An aspartate stands out on one strand of the target, a CopC domain-containing protein: both chains of the starting antibody Fv reach it. Every structure and binding outcome here is a prediction, with no laboratory measurement behind it.

Target sequence: MPTNRTLLTISAVAAALLAGTAAQAHSKLVASTPAANATVAAPARLELRYDEKLSPKSRVELFMTAAPGKAAGSPMPIGVATTLGGDARTLITKPQKPLARGSYLIAWHAIATDGDRTDGTVRFVVR

Starting design: VH: QVQLVQSGAEMKKPGASVKVSCKASGYTSIRYTIHWVRQAPGQGLEWMGWISFYNGKTNYAQKFQDWVTMTRDTSINTAYMELRLRSDDTAVYYCARLQSPQELTGWHDWGQGTLVTVSS VL: DIQMTQSPSFLSASVGDRVTITCRASQGIDLELAWYQQKPGKAPKLLIYAAFLRGRGVPSRFGGSGSGTEFTLTISSLQPEDFATYYCQQGYSTPITFGPGTKVEIK

Co-folded model of the target and the binder:
Amino acid sequence: MPTNRTLLTISAVAAALLAGTAAQAHSKLVASTPAANATVAAPARLELRYDEKLSPKSRVELFMTAAPGKAAGSPMPIGVATTLGGDARTLITKPQKPLARGSYLIAWHAIATDGDRTDGTVRFVVR
Amino acid sequence: QVQLVQSGAEMKKPGASVKVSCKASGYTSIRYTIHWVRQAPGQGLEWMGWISFYNGKTNYAQKFQDWVTMTRDTSINTAYMELRLRSDDTAVYYCARLQSPQELTGWHDWGQGTLVTVSS
Amino acid sequence: DIQMTQSPSFLSASVGDRVTITCRASQGIDLELAWYQQKPGKAPKLLIYAAFLRGRGVPSRFGGSGSGTEFTLTISSLQPEDFATYYCQQGYSTPITFGPGTKVEIK
């Protein structure tokens, strides 16, 4: 499946699933909160769910890529802490401070328990 | 770490076909896309198309639409690119793996390349 | 189709120099840009994706920036192993297109 940016829009506090009629050709990432390309109220945490169990060595980075109403500029790293959920398939990432309005990019680095490594991004906007 | 190993160099005449293989090794899911890119001697990179390894769907660059067929065999983790050759198709052919369905960049894994020489 | 251009086509530099390569897209591509390094006889190697994110194992001297239509790759202190050809690639839409390349040679 090539780039598919069609995603379900989720409310300000809601989790989102990566769902669609063409979603049969999935990467390891199954769902994200916020959903890719969503505009949401500032989330207290980010959730990335995968179709395989993950190593605790998996990492998530967060960047603010644009101020509100501005074109993307120099990305600003946002301090976060990431833990592996109880199912060993969900990366739970909490920003150290409430997220300001703006455009954001999640850079995720998943390491499966069999050592397979994948990387990807999820973008969202905080309104 | 995933390795992509391609079949060896080929020498062909115009009008013949070549089928280049690209085998993934290591611990991998089938949820990825293989892109095919070629590079004529001394030239830049030219995208030919992709195939979803999961469901076999393809997307060909229009230039290659009537000339290329991309397939895969999930039982041996191998993708194939078959091209009906013309005299200007001499190039190194690369496969590259895209593991995120939401991105078209970030091809971390590349095959070593397969030189296909077309001589009259 | 999205045309990608690069400048310069060729540059000569010394070890330790700061090198900047630019890439321009014919229409907005947001952050959907990658940079690759290629040495003679070898496959391209991913350096940068999403315009600014370094690929796995890529040294920190490589940096990417830009958005929309204008992008840069910077090598902060050129090393002997960095003499290669550099390609940008848009991933915004198919057909996927590459810049024509920038060859970096030792002075």
């Amino acid at each position: 499946m090539p780039t598919n940016r069609t995603l379900l829009t989720i409310s300000a506090v809601a989790a989102a699933l990566l769902a669609g009629t063409a979603a049969q050709a999935h990467s390891k990432l199954v769902a994200s909160t916020p959903a890719a390309n969503a505009t949401v109220a500032a989330p207290a945490r980010l959730e990335l769910r995968y179709d395989e169990k993950l190593s605790p060595k998996s990492r998530v980075e967060l960047f603010m890529t644009a101020a509100p109403g501005k074109a993307a500029g120099s990305p600003m790293p946002i301090g976060v802490a990431t833990t592996l959920g109880g199912d060993a398939r969900t990366l739970i990432t909490k920003p150290q401070k409430p997220l300001a309005r703006g455009s954001y990019l999640i850079a995720w680095h998943a390491i499966a328990t069999d050592g397979d490594r994948t990387d990807g991004t999820v973008r969202f906007v905080v309104r | 770490q995933v390795q992509l190993v391609q079949s060896g160099a080929e020498m062909k005449k115009p009008g013949a076909s070549v089928k280049v293989s690209c085998k993934a090794s290591g611990y991998t899911s089938i949820r990825y896309t293989i892109h095919w890119v070629r590079q004529a001697p001394g030239q830049g990179l030219e995208w030919m198309g992709w195939i979803s390894f999961y469901n076999g769907k393809t997307n060909y660059a229009q230039k290659f639409q009537d000339w290329v067929t991309m397939t895969r065999d999930t039982s041996i983790n191998t993708a194939y690119m078959e091209l009906r050759l013309r005299s200007d198709d001499t190039a190194v052919y690369y496969c590259a793996r895209l593991q995120s369905p939401q991105e078209l960049t970030g091809w971390h894994d590349w095959g070593q390349g397969t030189l296909v020489t077309v001589s009259s | 189709d999205i045309q990608m251009t690069q400048s310069p086509s060729f540059l000569s530099a010394s070890v330790g120099d700061r090198v900047t390569i630019t890439c321009r897209a014919s229409q907005g591509i947001d952050l959907e840009l990658a940079w690759y390094q290629q040495k003679p006889g070898k496959a391209p190697k991913l350096l940068i994706y999403a315009a600014f994110l370094r690929g796995r194992g890529v040294p920190s001297r490589f940096g990417g920036s830009g958005s929309g239509t204008e992008f840069t790759l910077t090598i902060s202190s050129l090393q002997p192993e960095d003499f290669a050809t550099y390609y940008c690639q848009q991933g915004y839409s198919t057909p996927i297109t590459f810049g024509p390349g920038t060859k970096v040679e030792i002075k």

H: and L: mark the antibody's heavy and light chains, each numbered sequentially rather than by an antibody scheme. Unprefixed residues, including that aspartate, D119, are the target's. Each round builds on, and is compared with, the best design so far.

## Round 1

Q: Does L:F52I raise, lower, or preserve predicted binding?

A: It lowers it sharply. In CDR-L2, L:F52 rests against F63, T65, P75 and L105, while the isoleucine variant cannot be placed reliably on the target. This largely hydrophobic patch probably suits a broad ring better than a smaller, branched side chain. Phenylalanine stays.

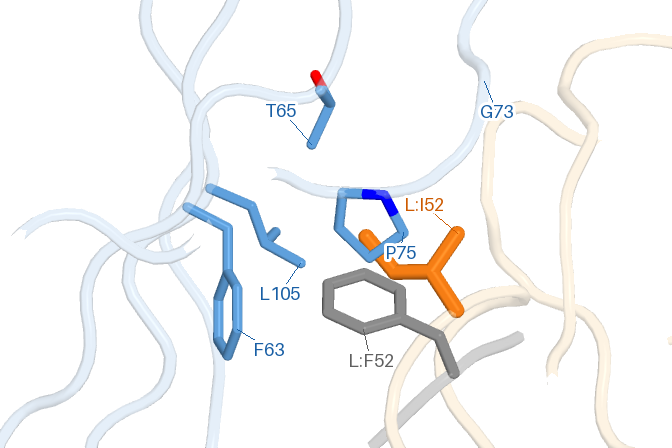
L:F52I, with the old side chain gray, the new one orange, and target residues F63, T65, P75 and L105 blue. These views use one predicted model apiece and draw its polar contacts as dashes; the discussion ignores those that don't recur across predictions.

## Round 2

Q: Is H:Y54F + H:L104E + L:F52E expected to enhance or reduce affinity?

A: A large reduction is expected, and all three are dropped. Beforehand, H:Y54 in CDR-H2 grazes Q24 and A25, and H:L104 in CDR-H3 has no regular partner. Afterward, no dependable binding orientation emerges. Putting a charge into L:F52's hydrophobic patch is a plausible cause, though it is not tested alone.

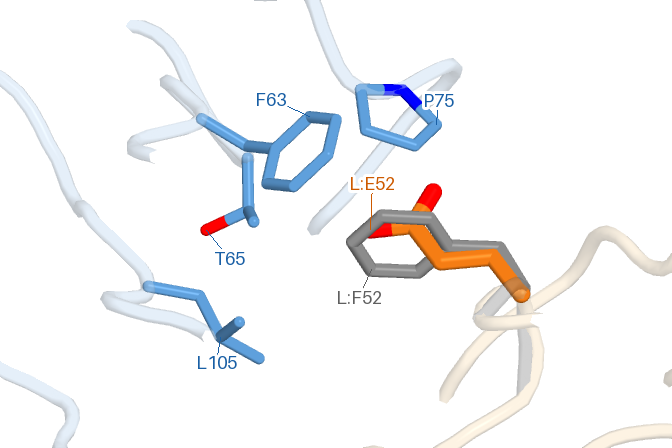
L:F52E, laid onto the earlier design's pose, beside F63, T65, P75 and L105.

## Round 3

Q: Is L:E32M classed as affinity-enhancing, affinity-reducing, or neutral?

A: Affinity-enhancing, by prediction, and it is carried forward. This CDR-L1 residue trades salt bridges with R5 and R123 for nonpolar contact with L17 as the antibody resettles. Flexible methionine may fit well against that leucine.

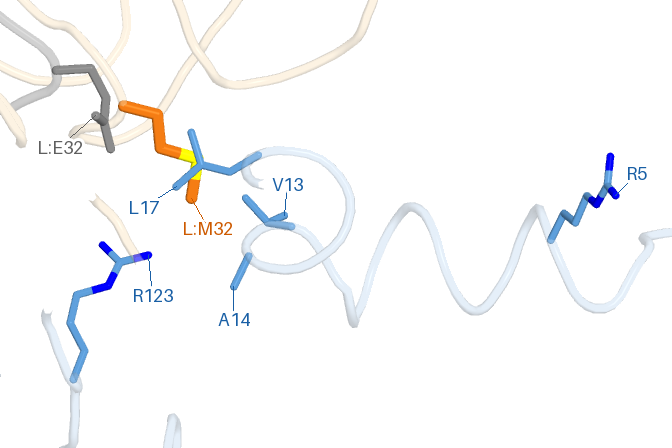
L:E32M with R5, L17 and R123.

## Round 4

Q: Consider H:S100L. Does modelled binding rise, fall, or hold?

A: It falls, so serine stays. In CDR-H3, H:S100 brushes S27, W108 and D119. Leucine finds no lasting partner and the antibody docks differently, suggesting little room for a bulky hydrophobic group.

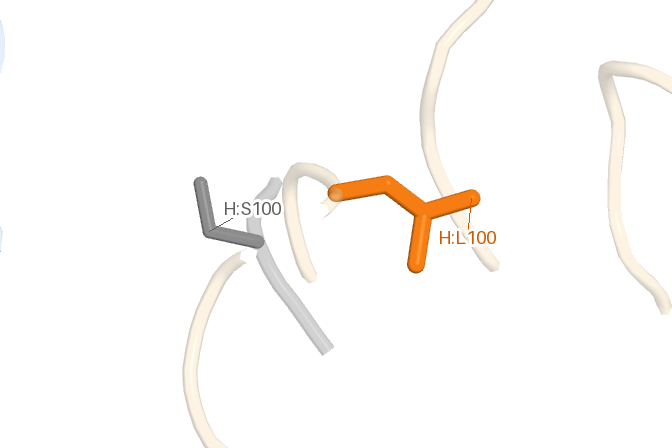
H:S100L, with the old binder laid onto the new pose.

## Round 5

Q: Should we expect H:Y54L + H:S100D + L:G91T to enhance or reduce affinity?

A: Neither is expected, and the set is not kept. With some movement of the antibody, H:L54 loses the tyrosine's contact with H26, and H:D100 skims H26, K28 and T118. Neither residue at L:91, in CDR-L3, engages the target. Individual gains and losses could be cancelling.

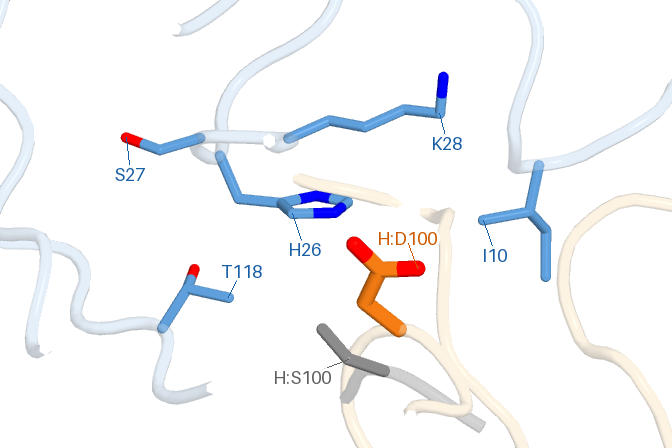
H:S100D near H26, S27, K28 and T118, with the old binder laid onto the new pose.

## Round 6

Q: How is H:Q99S classified: enhancing, reducing, or neutral?

A: Reducing, in computed affinity, so glutamine stays. In CDR-H3, H:Q99 hydrogen-bonds to D116 and leans on T118. Serine, probably too short for that job, makes only glancing contacts. As the antibody moves, H:S29 meets H26, but H:Y54 leaves it, and H:R31 loses its D51 salt bridge and approaches the like-charged K28.

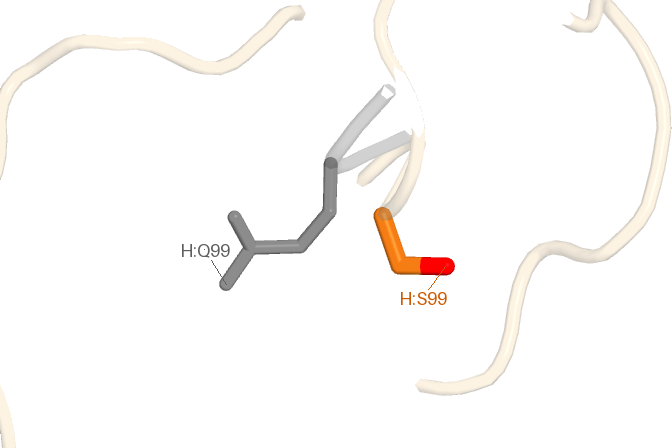
H:Q99S, with the old binder superimposed on the new pose.

## Round 7

Q: Does H:Y54H + H:R97Y + L:R56S raise, lower, or preserve predicted binding?

A: It lowers it greatly, and none is kept. The antibody adopts another orientation, with H:H54 off H26 and the CDR-H3 salt bridge from H:R97 to D116 gone. In CDR-L2, L:R56 lies along R117, hydrogen-bonds to its backbone and pairs with D119, whereas serine merely grazes D119. Removing two arginines facing aspartates probably hurts, but the effects cannot be separated.

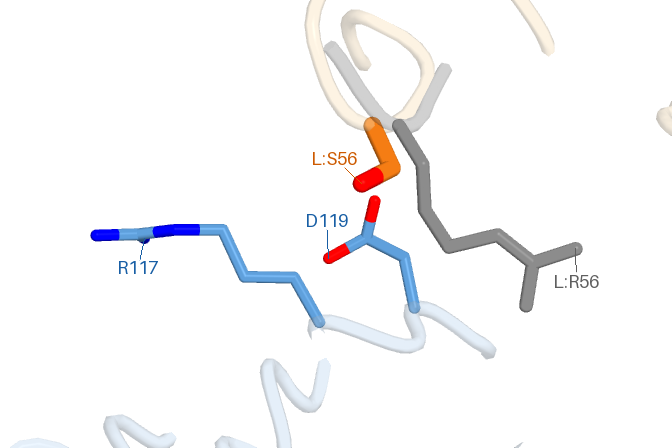
L:R56S near R117 and D119, with the old binder laid onto the new pose.

## Round 8

Q: Is H:Y27N + H:R97K + H:S100P expected to enhance or reduce affinity?

A: A reduction is expected, and the set is dropped. H:Y27 in CDR-H1 and H:R97 both contact D116, but none of the three replacements holds the target, even though lysine keeps the positive charge. The antibody slips, also breaking the salt bridge between H:R31 and D51. Losing hold of D116 may matter, though no single mutation can be blamed.

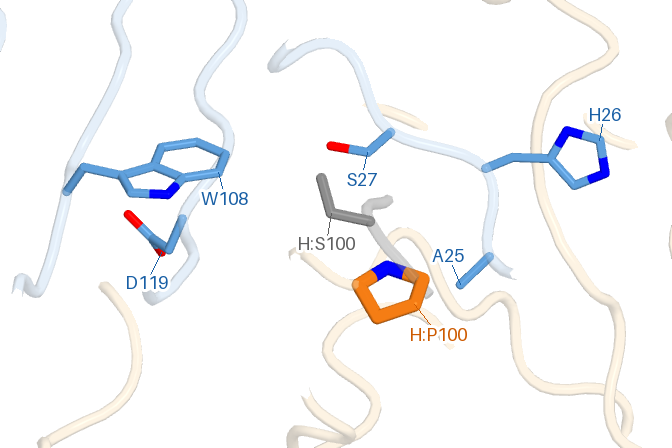
H:S100P with H26, S27, W108 and D119.

## Round 9

Q: Does H:T105I count as enhancing, reducing, or neutral?

A: Reducing, in predicted affinity, so threonine stays. In CDR-H3, H:T105 lightly touches D119. Isoleucine makes no consistent contact, and the antibody moves. So faint a contact does not readily explain the loss.

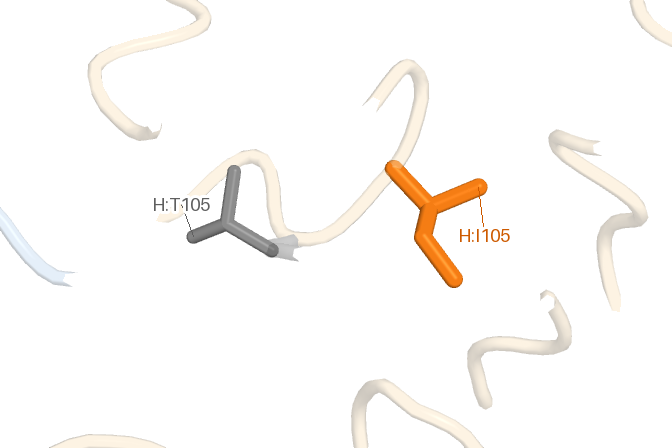
H:T105I, with the old binder laid onto the new pose.

## Round 10

Q: Consider H:Q102N + L:M32E + L:Y49W. Does modelled binding rise, fall, or hold?

A: It rises, and all three are carried forward. In an adjusted pose, H:102 in CDR-H3 goes from brushing S27 to resting on T21. L:32 returns to glutamate, exchanging L17 for a salt bridge with R123. In the framework, L:Y49 only skims H109 and D119, while tryptophan lies across D119, G120 and T121. A wide ring may suit the flat surface around a glycine, but the gain belongs to the set.

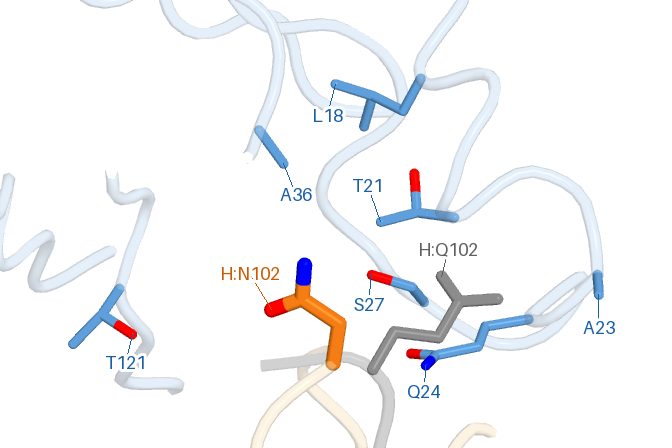
H:Q102N with L18, T21, Q24 and S27.

## Round 11

Q: Is L:W49K expected to enhance or reduce affinity?

A: A large reduction is expected, so tryptophan stays. Lysine scarcely reaches D119 and G120. The antibody repositions, bringing H:E103 against T121 but separating H:R31 from H26 and H:Q99 from the R117 backbone. Ring coverage apparently serves this spot better than a positive charge, despite the nearby aspartate.

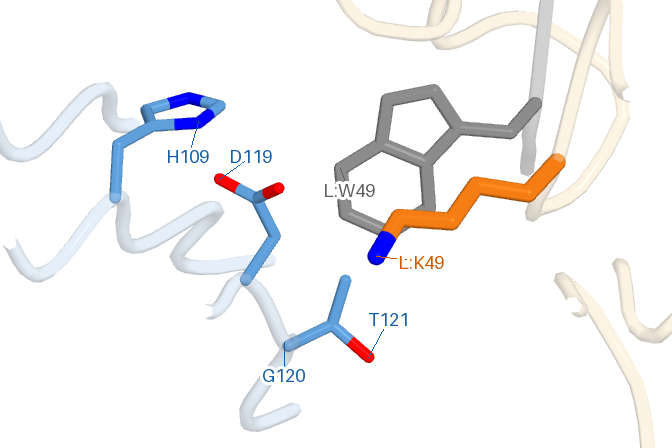
L:W49K with H109, D119, G120 and T121.

## Round 12

Q: Which class fits H:H108N: enhancing, reducing, or neutral?

A: Reducing, in computed affinity, so histidine stays. In CDR-H3, H:H108 sits against D119 and hydrogen-bonds to it. Asparagine does neither, perhaps for lack of reach. H:Q99 also loses its bond to the R117 backbone, and new contacts from H:P101 to H26 and from H:E103 to the T121 backbone do not appear to compensate.

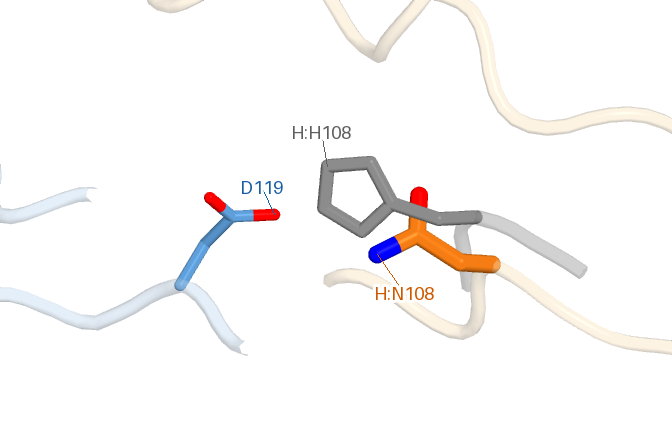
H:H108N with D119.

## Round 13

Q: Does H:E103Q raise, lower, or preserve predicted binding?

A: It raises it and joins the best design so far. This CDR-H3 glutamate hydrogen-bonds to T121, which glutamine only brushes. As the antibody resettles, H:R31 comes against K28 and L:E32 loses its R123 salt bridge. These contacts do not explain the gain, although shedding a negative charge near the strand bearing D116 and D119 might help.

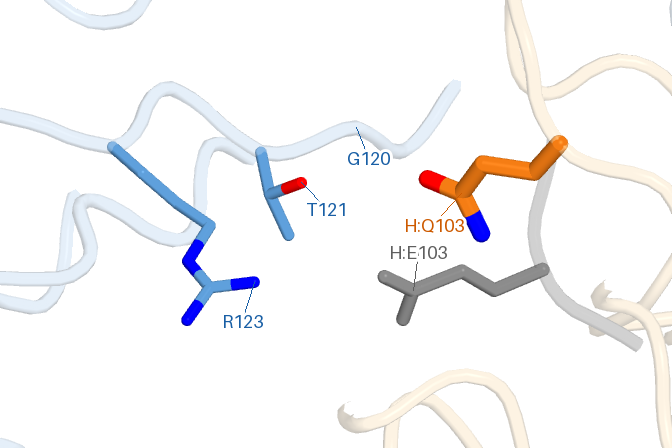
H:E103Q with G120, T121 and R123.

## Round 14

Q: Should we expect H:Y27F to enhance or reduce affinity?

A: Neither is expected, and tyrosine stays. Both rings rest on D116, suggesting that the hydroxyl is dispensable. An added hydrogen bond from H:N102 to the T121 backbone brings no clear benefit.

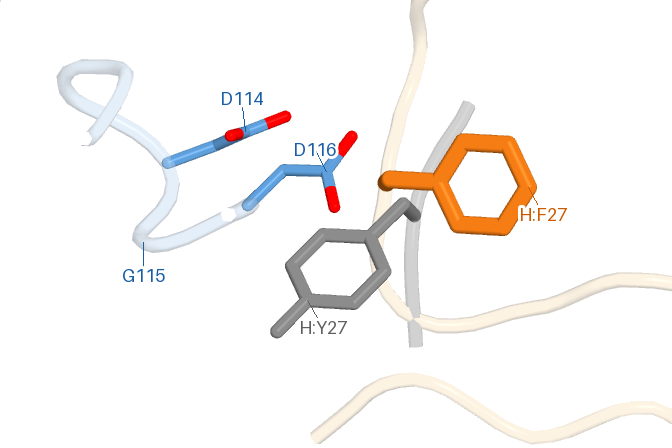
H:Y27F with D114, G115 and D116.

## Round 15

Q: Is L:L31Q classed as enhancing, reducing, or neutral?

A: Strongly reducing, in predicted affinity, so leucine stays. In CDR-L1, L:L31 lies against R123. Glutamine hydrogen-bonds to it instead, while H:Q99 loses its bonds to D116 and T118, and H:R31 leaves K28. Nonpolar contact with the arginine may help seat the whole interface.

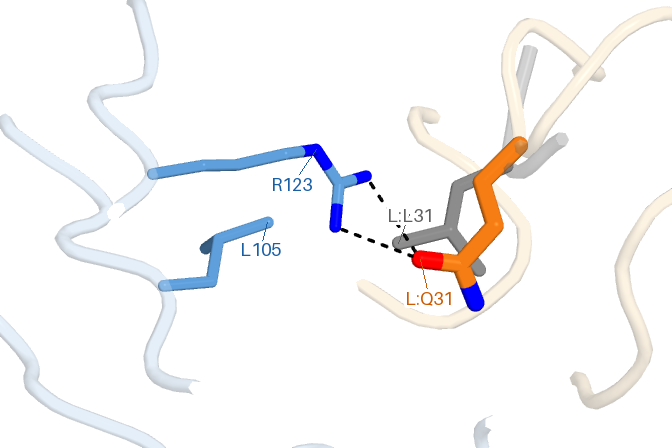
L:L31Q with L105 and R123.

## Round 16

Q: Consider H:N55Y. Does modelled binding rise, fall, or hold?

A: It holds about level, and asparagine stays. In CDR-H2, a hydrogen bond to Q24 gives way to tyrosine contact with A25, apparently an even trade on this target loop.

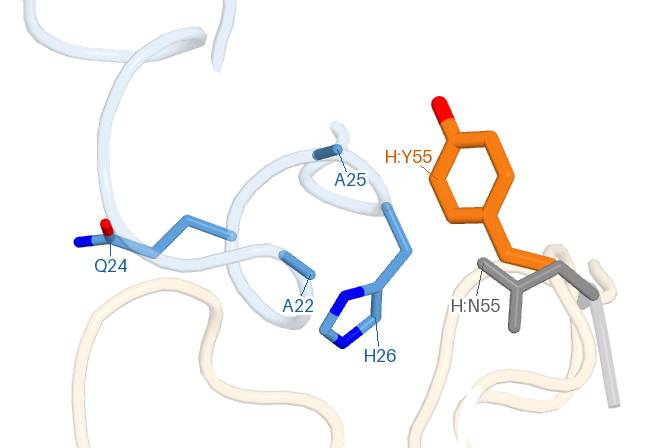
H:N55Y with A22, Q24, A25 and H26.

## Round 17

Q: Is H:L104F expected to enhance or reduce affinity?

A: Neither is expected, and leucine stays. H:L104 just reaches T21, and phenylalanine finds no regular partner, so this CDR-H3 side chain probably contributes little directly.

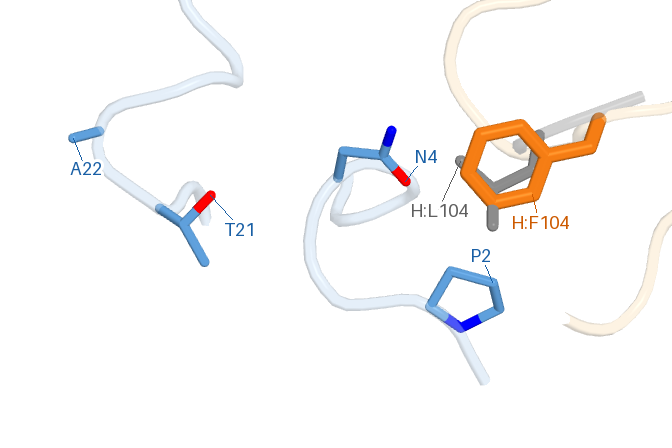
H:L104F with P2, N4, T21 and A22.

## The resulting design

The overall best is the design from round 13, carrying H:Q102N + H:E103Q + L:Y49W, with L:32 back at its original glutamate. It is predicted to bind far better than the start, and its interface is modelled with confidence.

Final design: VH: QVQLVQSGAEMKKPGASVKVSCKASGYTSIRYTIHWVRQAPGQGLEWMGWISFYNGKTNYAQKFQDWVTMTRDTSINTAYMELRLRSDDTAVYYCARLQSPNQLTGWHDWGQGTLVTVSS VL: DIQMTQSPSFLSASVGDRVTITCRASQGIDLELAWYQQKPGKAPKLLIWAAFLRGRGVPSRFGGSGSGTEFTLTISSLQPEDFATYYCQQGYSTPITFGPGTKVEIK

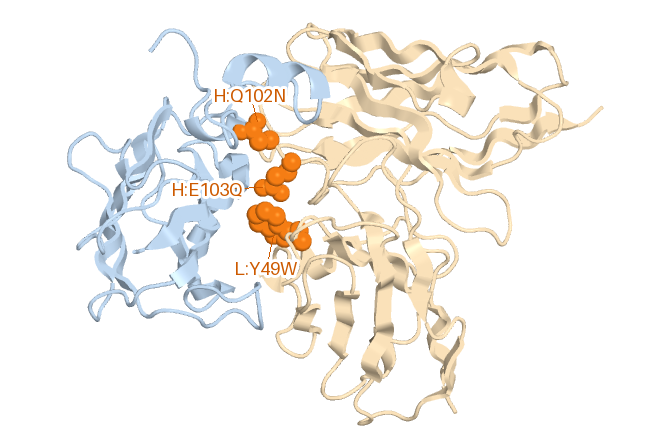
The whole final complex, with the target pale blue, the binder pale orange, and side chains that differ from the start as orange spheres.

## What this target wants

The predictions favor complementary charges and hydrogen bonds along the strand from D116 to T121. H:R97 pairs with D116, H:Q99 bonds to D116 and T118, and H:H108 and L:R56 hold D119. Smaller polar replacements at H:99 and H:108 fare worse, while the evidence for the arginines comes only from combined mutations.

They also favor well-placed nonpolar surface on the light chain: phenylalanine at L:52 against F63, T65, P75 and L105, tryptophan at L:49 over D119 to T121, and leucine at L:31 against R123. In CDR-H3, neutral glutamine is preferred to glutamate at H:103. There is some latitude at H:27, H:55 and H:104, where the aromatic replacements tried change little.

The predictions argue against removing the rings at L:49 and L:52, making L:31 polar, or replacing the small polar H:S100 and H:T105 with larger hydrophobic residues. A new hydrogen bond or a seemingly matched charge is not enough when contacts elsewhere come apart.